A phenylalanine in a loop is the most distinctive residue of this site on a DUF4136 domain-containing protein from Weeksellaceae. The site also includes a pair of adjacent isoleucines in another loop and a patch of strands, and a 78-residue helical minibinder reaches across all three.

Target sequence: MKNIGIFFLLFFLTSCNENKIIKNSIILKDPSDIYDFKNKVHSHFDIIGDGSKTRFYLTDKDWNYLEKSFIKNKIYDLKDKKIGFYTNSIDFGYALKIETKKEILTLKTEGLLSDKKGFLNDESQKYDKFVREVFSLANWRSEDSEFSKKQVDSMVKKYYSENY

Starting binder: SEQYYAAAYGLIVQVRDEGKITEEQFRQYVDILNQIADADGDEEKIAAVKERKRKQYGPEAVRVIERALKNADKMWDF

Predicted structure:
Amino acid sequence: MKNIGIFFLLFFLTSCNENKIIKNSIILKDPSDIYDFKNKVHSHFDIIGDGSKTRFYLTDKDWNYLEKSFIKNKIYDLKDKKIGFYTNSIDFGYALKIETKKEILTLKTEGLLSDKKGFLNDESQKYDKFVREVFSLANWRSEDSEFSKKQVDSMVKKYYSENY
Amino acid sequence: SEQYYAAAYGLIVQVRDEGKITEEQFRQYVDILNQIADADGDEEKIAAVKERKRKQYGPEAVRVIERALKNADKMWDF
Repeated sequence: MKNIGIFFLLFFLTSCNENKIIKNSIILKDPSDIYDFKNKVHSHFDIIGDGSKTRFYLTDKDWNYLEKSFIKNKIYDLKDKKIGFYTNSIDFGYALKIETKKEILTLKTEGLLSDKKGFLNDESQKYDKFVREVFSLANWRSEDSEFSKKQVDSMVKKYYSENY
Repeated sequence: SEQYYAAAYGLIVQVRDEGKITEEQFRQYVDILNQIADADGDEEKIAAVKERKRKQYGPEAVRVIERALKNADKMWDF
């Protein structure tokens, strides 16, 4: 019992450190778009024309919300799992890089050609939810966002209070 | 890998869906990409495909595919 209690305490301490993302460490991309949270730049690539670069600025509360989502959706645990979604066309998927206190995570999802709908597994659905939260925050906090700062603050607060 | 060519294909589909290329251009780009993919990483075969397609479709079509492949390669390089 006493040894098991010490073991559980060490486990909790390790899980907290492993589950914590490093602020501004996220890189999220697909073939056409890169969201670099360290440099606060969204780069859009266009094979025909000119690309673009747009800056975006997350608040400290935004990072706290992403950290809660990272823990709740168990994103750290995906490092050893296959993640994907079903699609009826060729699809390139998404790549995510996140630094944690223990290690750098590189997570990739892929489209799987099928008549099925949805995700390969529950973990893939949670990955997709997290990625969409990352995309949404970057776009809403973009300097050319259609939403004001107050509108984004309200939308983010409502979403996270309802989901976390 | 298959993911690499799928990403390049997605970039071609994106510009078609945005109305930036014609259906004829789309077919030409897909043809170039498919023949490069069929070369399966053989650099001599890839170079031969590119030279043949430059003559067939013009150098701009090959440059578009080279840009698509270069950017698709960068997607997995963090």

The structures, and whether each swap helps or hurts binding, are computed predictions that no measurement has confirmed. Each round alters the parent sequence, meaning the best binder so far.

## Round 1: K74->R

Binder K74, in helix 4, hydrogen-bonds through its backbone to target K29. Arginine is predicted to improve binding and enters the parent sequence. It keeps that bond and reaches target F45, perhaps because its flat guanidinium group suits an aromatic ring. Binder N71 gains a bond to the F45 backbone and binder A68 meets target I47, although contacts with target S32 are lost.

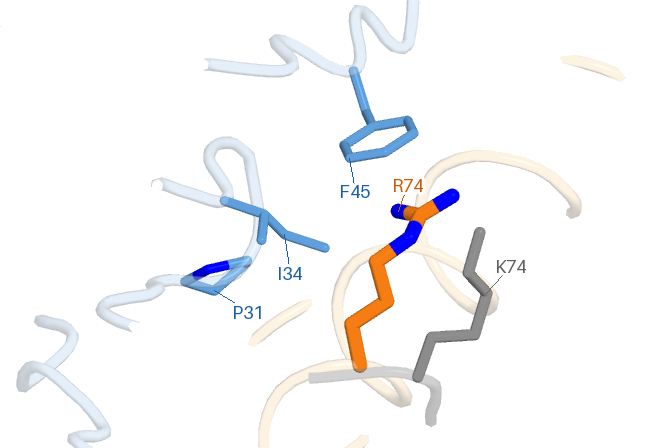
K74->R beside target P31, I34 and F45, with the old side chain gray, the new one orange and target residues blue. Here and below, any dashes link polar atoms that lie close in one sampled model; the text goes by what most predictions agree on, which may be fewer bonds.

## Round 2: I21->L/N71->M/M75->F/F78->E

Binder I21 touches target I48, N71 bonds to target F45, M75 covers target D30 and P31, and F78 lies across the target's strands. Predicted binding is weaker, so the set is dropped. F75 broadens its contacts, but M71 cannot make the side-chain hydrogen bond and E78 only grazes the strands. Either loss could outweigh the gain.

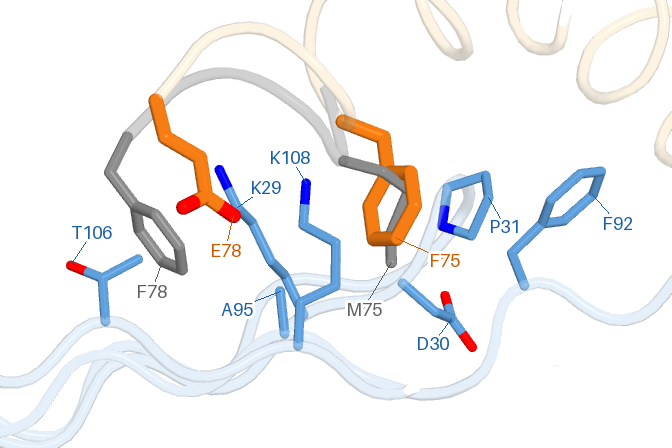
M75->F/F78->E with target K29, P31, F92 and T106.

## Round 3: A7->V/Y9->F/I21->Q/F78->Y

These binder residues meet target F92, I90, I48 and the strands, respectively. The combination is predicted to be tolerated, without a gain, and is not kept. Q21 leaves target I48, V7 adds target P31, and both new rings occupy much the same surfaces as before. Small gains and losses may cancel.

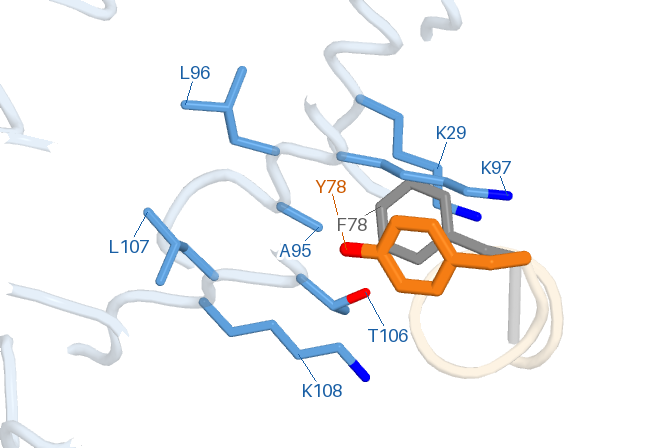
F78->Y against target K29, A95, K97 and T106.

## Round 4: A48->G/R67->K/K70->E/M75->Y

Binder A48 and K70 have no lasting target contact, R67 touches target I47 and bonds to its backbone, and M75 covers target D30 and P31. Together the swaps are predicted to be advantageous, and all are carried forward. Y75 extends to target K29, F92 and A95 and bonds to the F92 backbone, while K67 bonds to the backbone of target G49. Tyrosine's ring and hydroxyl offer a plausible explanation, but no swap is isolated.

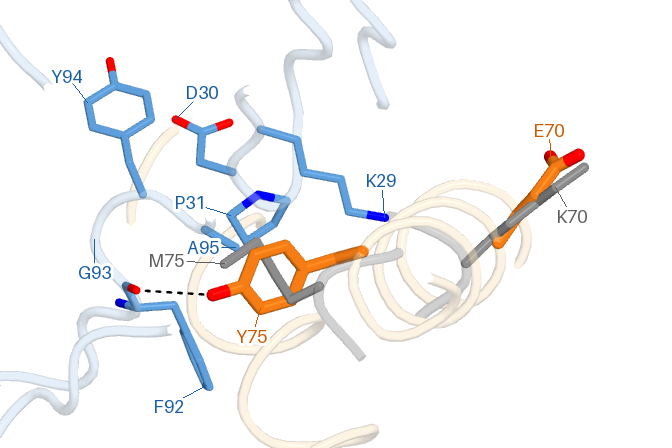
M75->Y/K70->E, shown with target K29, D30, P31, F92 and A95.

## Round 5: V15->A/K67->V/R74->E/F78->L

Binder V15 and K67 engage the target's isoleucine loop, R74 rests against target I34 and F45, and F78 spans the strands. Predicted binding is far weaker, and the parent sequence stands. A15 loses target I48, V67 loses the bond to target G49, E74 retains only its backbone bond, and L78 covers less of the strands. The smaller side chains probably give up too much contact.

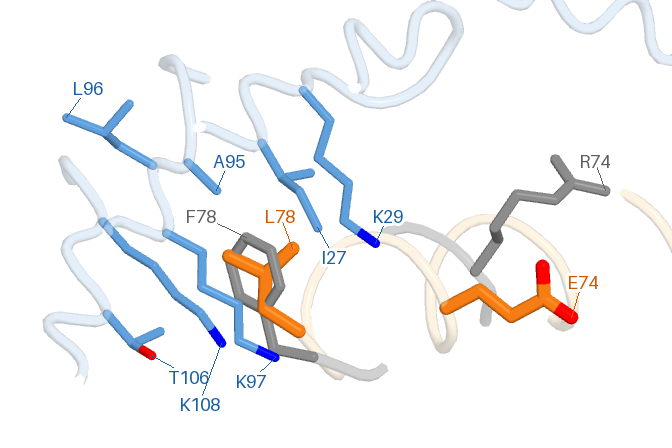
F78->L/R74->E, shown with target I27, K29, A95, K97 and T106.

## Round 6: A6->S

Binder A6, in helix 1, sits against target F92. Serine leaves predicted binding about the same and is not adopted. It only brushes target I90 and F92, suggesting that this small contact contributes little.

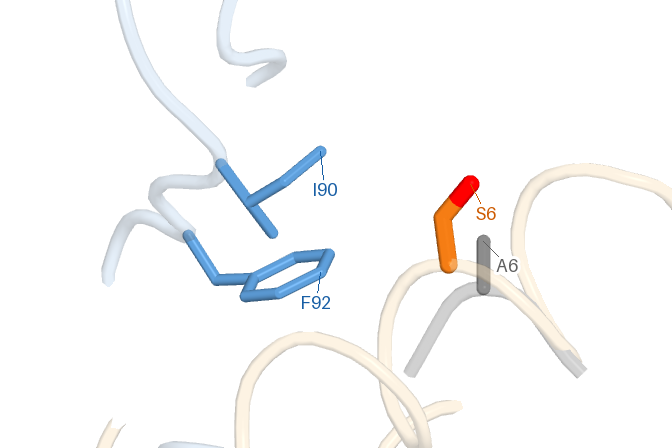
A6->S near target I90 and F92.

## Round 7: V15->W

Binder V15, in helix 1, nestles against target I47 and I48. Tryptophan is predicted to impair binding severely and is discarded. The binder can no longer be placed reliably, so there are no new contacts to interpret. An indole is probably too large for the space valine fills.

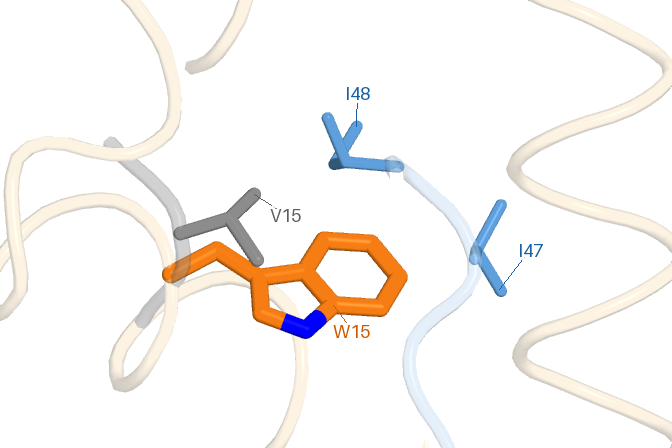
V15->W beside target I47 and I48.

## Round 8: D77->E

Binder D77, in the terminal loop, bonds through its backbone to target K29. Glutamate is predicted to be tolerated but offers no advantage, so aspartate stays. The bond persists, as expected of a main-chain interaction.

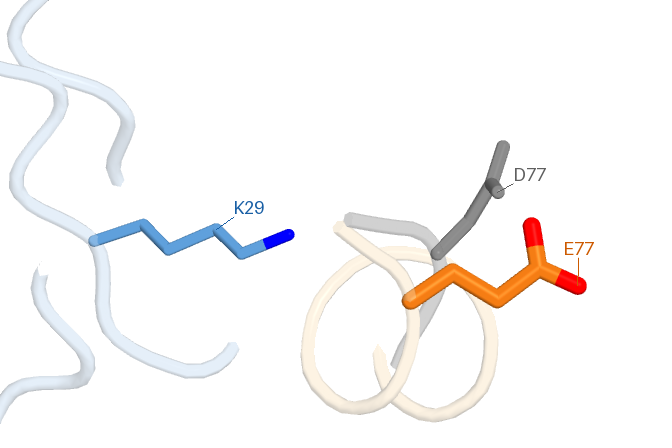
D77->E next to target K29.

## Round 9: D77->G

This swap removes the side chain from the same partner of target K29. Predicted binding is essentially unchanged, and the parent sequence is retained. The backbone bond survives, reinforcing the idea that this side chain is dispensable. The salt bridge from binder K20 to target D46 disappears without evident net cost.

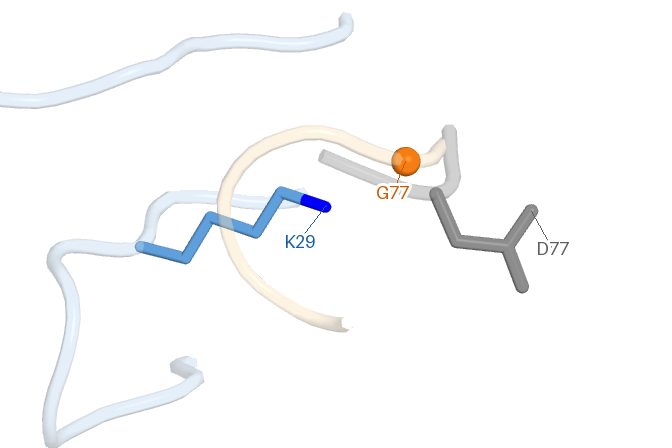
D77->G next to target K29.

## Round 10: V15->W/Y29->L/K67->S/R74->Y

Binder V15 and K67 contact the isoleucine loop, Y29 in helix 2 skims target I48, and R74 meets target I34 and F45. The set is predicted to be highly damaging and is dropped. No dependable arrangement of the complex emerges. W15 had this effect alone, so the other swaps cannot be judged.

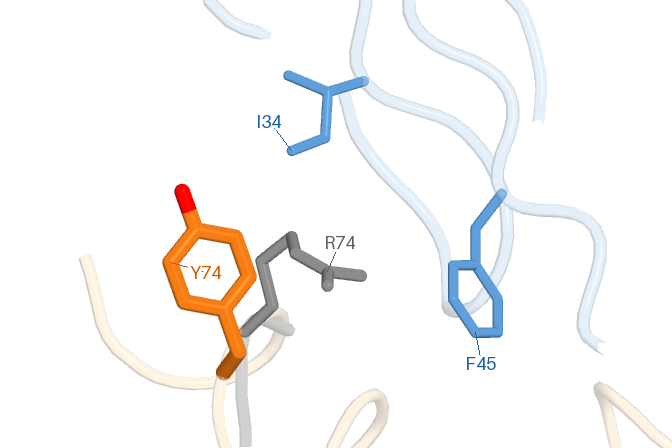
R74->Y with target I34 and F45.

## Round 11: I12->T/R74->K/Y75->W/F78->Q

Binder I12 grazes target I47, R74 meets target I34 and F45, Y75 spans target P31 and F92, and F78 covers the strands. Predicted binding is much weaker, and nothing is kept. K74 has no persistent contact, W75 loses target F92 and A95, and Q78 scarcely reaches the strands. These losses near the binder's C-terminus probably add up.

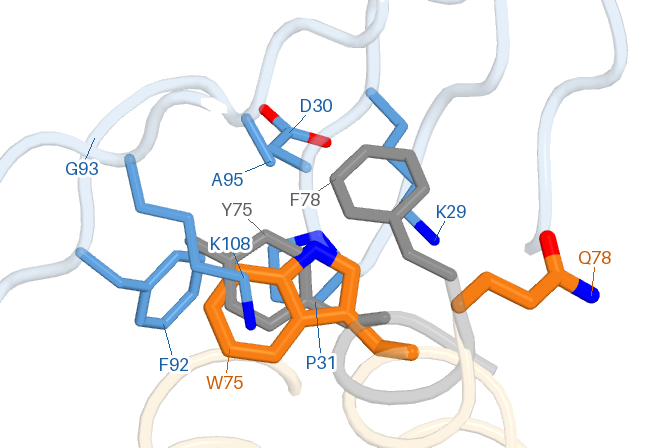
Y75->W/F78->Q with target K29, P31, F92 and A95.

## Round 12: A68->V

Binder A68, in helix 4, lies against target I47. Valine is predicted to impair binding sharply, so alanine remains. The binder's placement becomes uncertain, possibly because the helix sits too close to the target to admit a branched side chain.

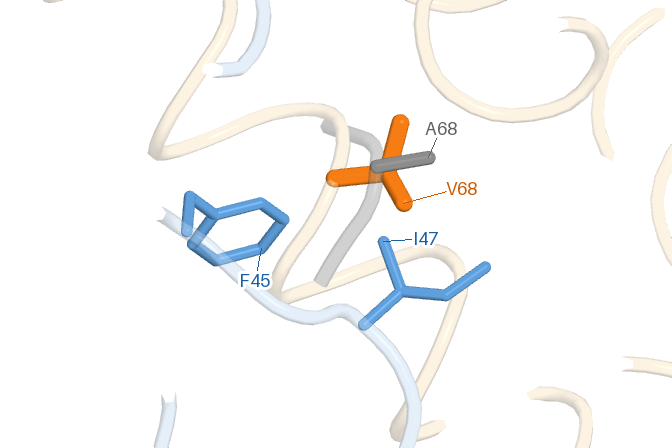
A68->V beside target F45 and I47.

## Round 13: W76->F

Binder W76, at the end of helix 4, contacts target F92 and K108. Predicted binding is stronger with phenylalanine, which joins the parent sequence. It keeps F92 and gives up K108. The smaller ring may fit more easily, but the contacts alone do not explain the gain.

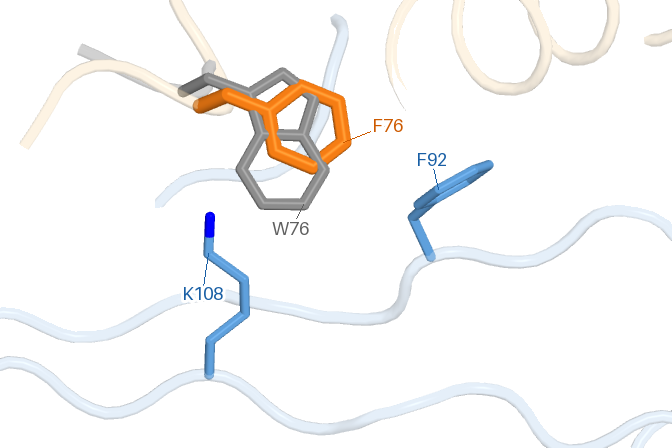
W76->F with target F92 and K108.

## Round 14: R74->L

Binder R74 leans on target I34 and F45. Leucine is predicted to be very damaging and is rejected. Its backbone still bonds to target K29, but both side-chain contacts vanish, as does the bond from binder N71 to target F45. Hydrophobicity apparently cannot replace arginine's reach and shape.

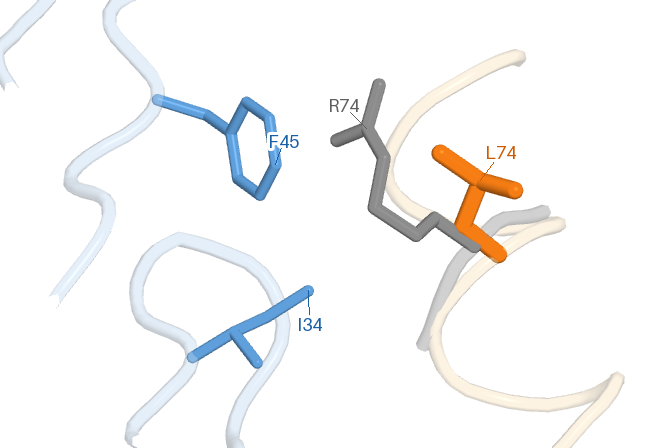
R74->L near target I34 and F45.

## Round 15: Q3->E

Binder Q3, early in helix 1, makes only glancing contact with target F92. Glutamate is predicted to be neutral and is not carried forward. It remains just as peripheral, which may be why the added charge matters little.

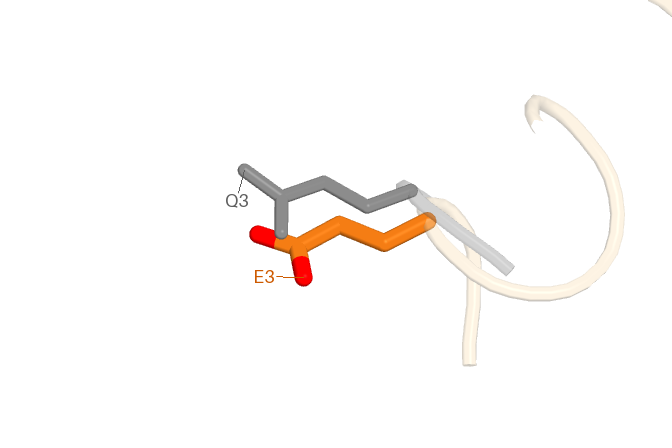
Q3->E, with no target residue close enough to be drawn.

## Round 16: Q3->Y/Y9->L/I12->V/R74->V

Binder Q3 and I12 lightly touch target F92 and I47, Y9 rests on target I90, and R74 meets target I34 and F45. Predicted binding is far weaker, leaving the parent sequence in place. Y3 gains target E110 and G111, but V74 keeps only its backbone bond, and binder Y75 and F76 no longer lie against target F92. Losing arginine is a likely cause, given round 14, though the other swaps may contribute.

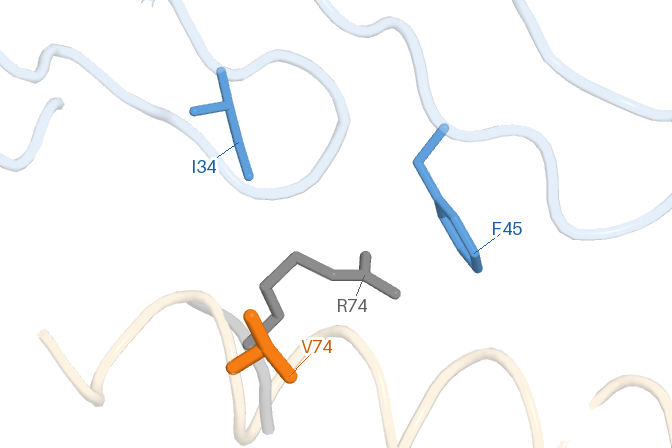
R74->V near target I34 and F45.

## What this target wants

The best design comes from round 13 and carries A48->G/R67->K/K70->E/K74->R/M75->Y/W76->F. Its interface is modelled with confidence, and its predicted binding is far stronger than the starting binder's.

Final binder: SEQYYAAAYGLIVQVRDEGKITEEQFRQYVDILNQIADADGDEEKIAGVKERKRKQYGPEAVRVIEKALENADRYFDF

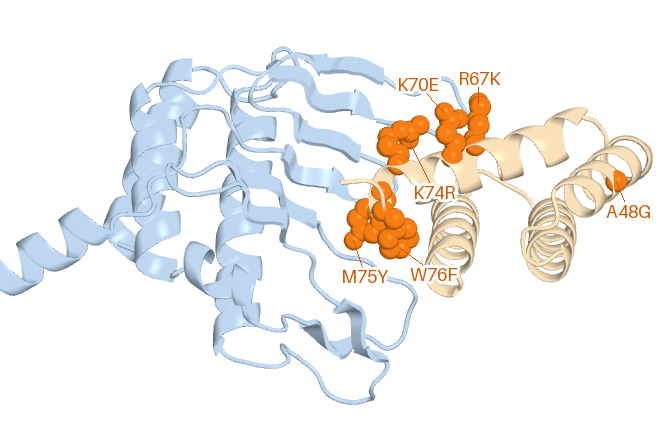
The whole final complex, with the target pale blue, the binder pale orange and side chains that differ from the start as orange spheres.

The predictions favor an interface carried by the binder's helix 4 and tail. Single swaps support arginine at 74, reaching target I34 and F45, and phenylalanine at 76, against target F92. Combined swaps suggest, less firmly, tyrosine at 75 for target P31 and F92, and an aromatic ring at 78 across the strands. Facing the target's isoleucine loop, compact side chains are favored: valine at binder position 15 and alanine at 68.

Binder positions 3, 6 and 77 accept the swaps tried, with 77 apparently working through its backbone. The predictions argue against extra bulk at 15 or 68, a shorter side chain at 74 and, more tentatively, a nonaromatic residue at 78.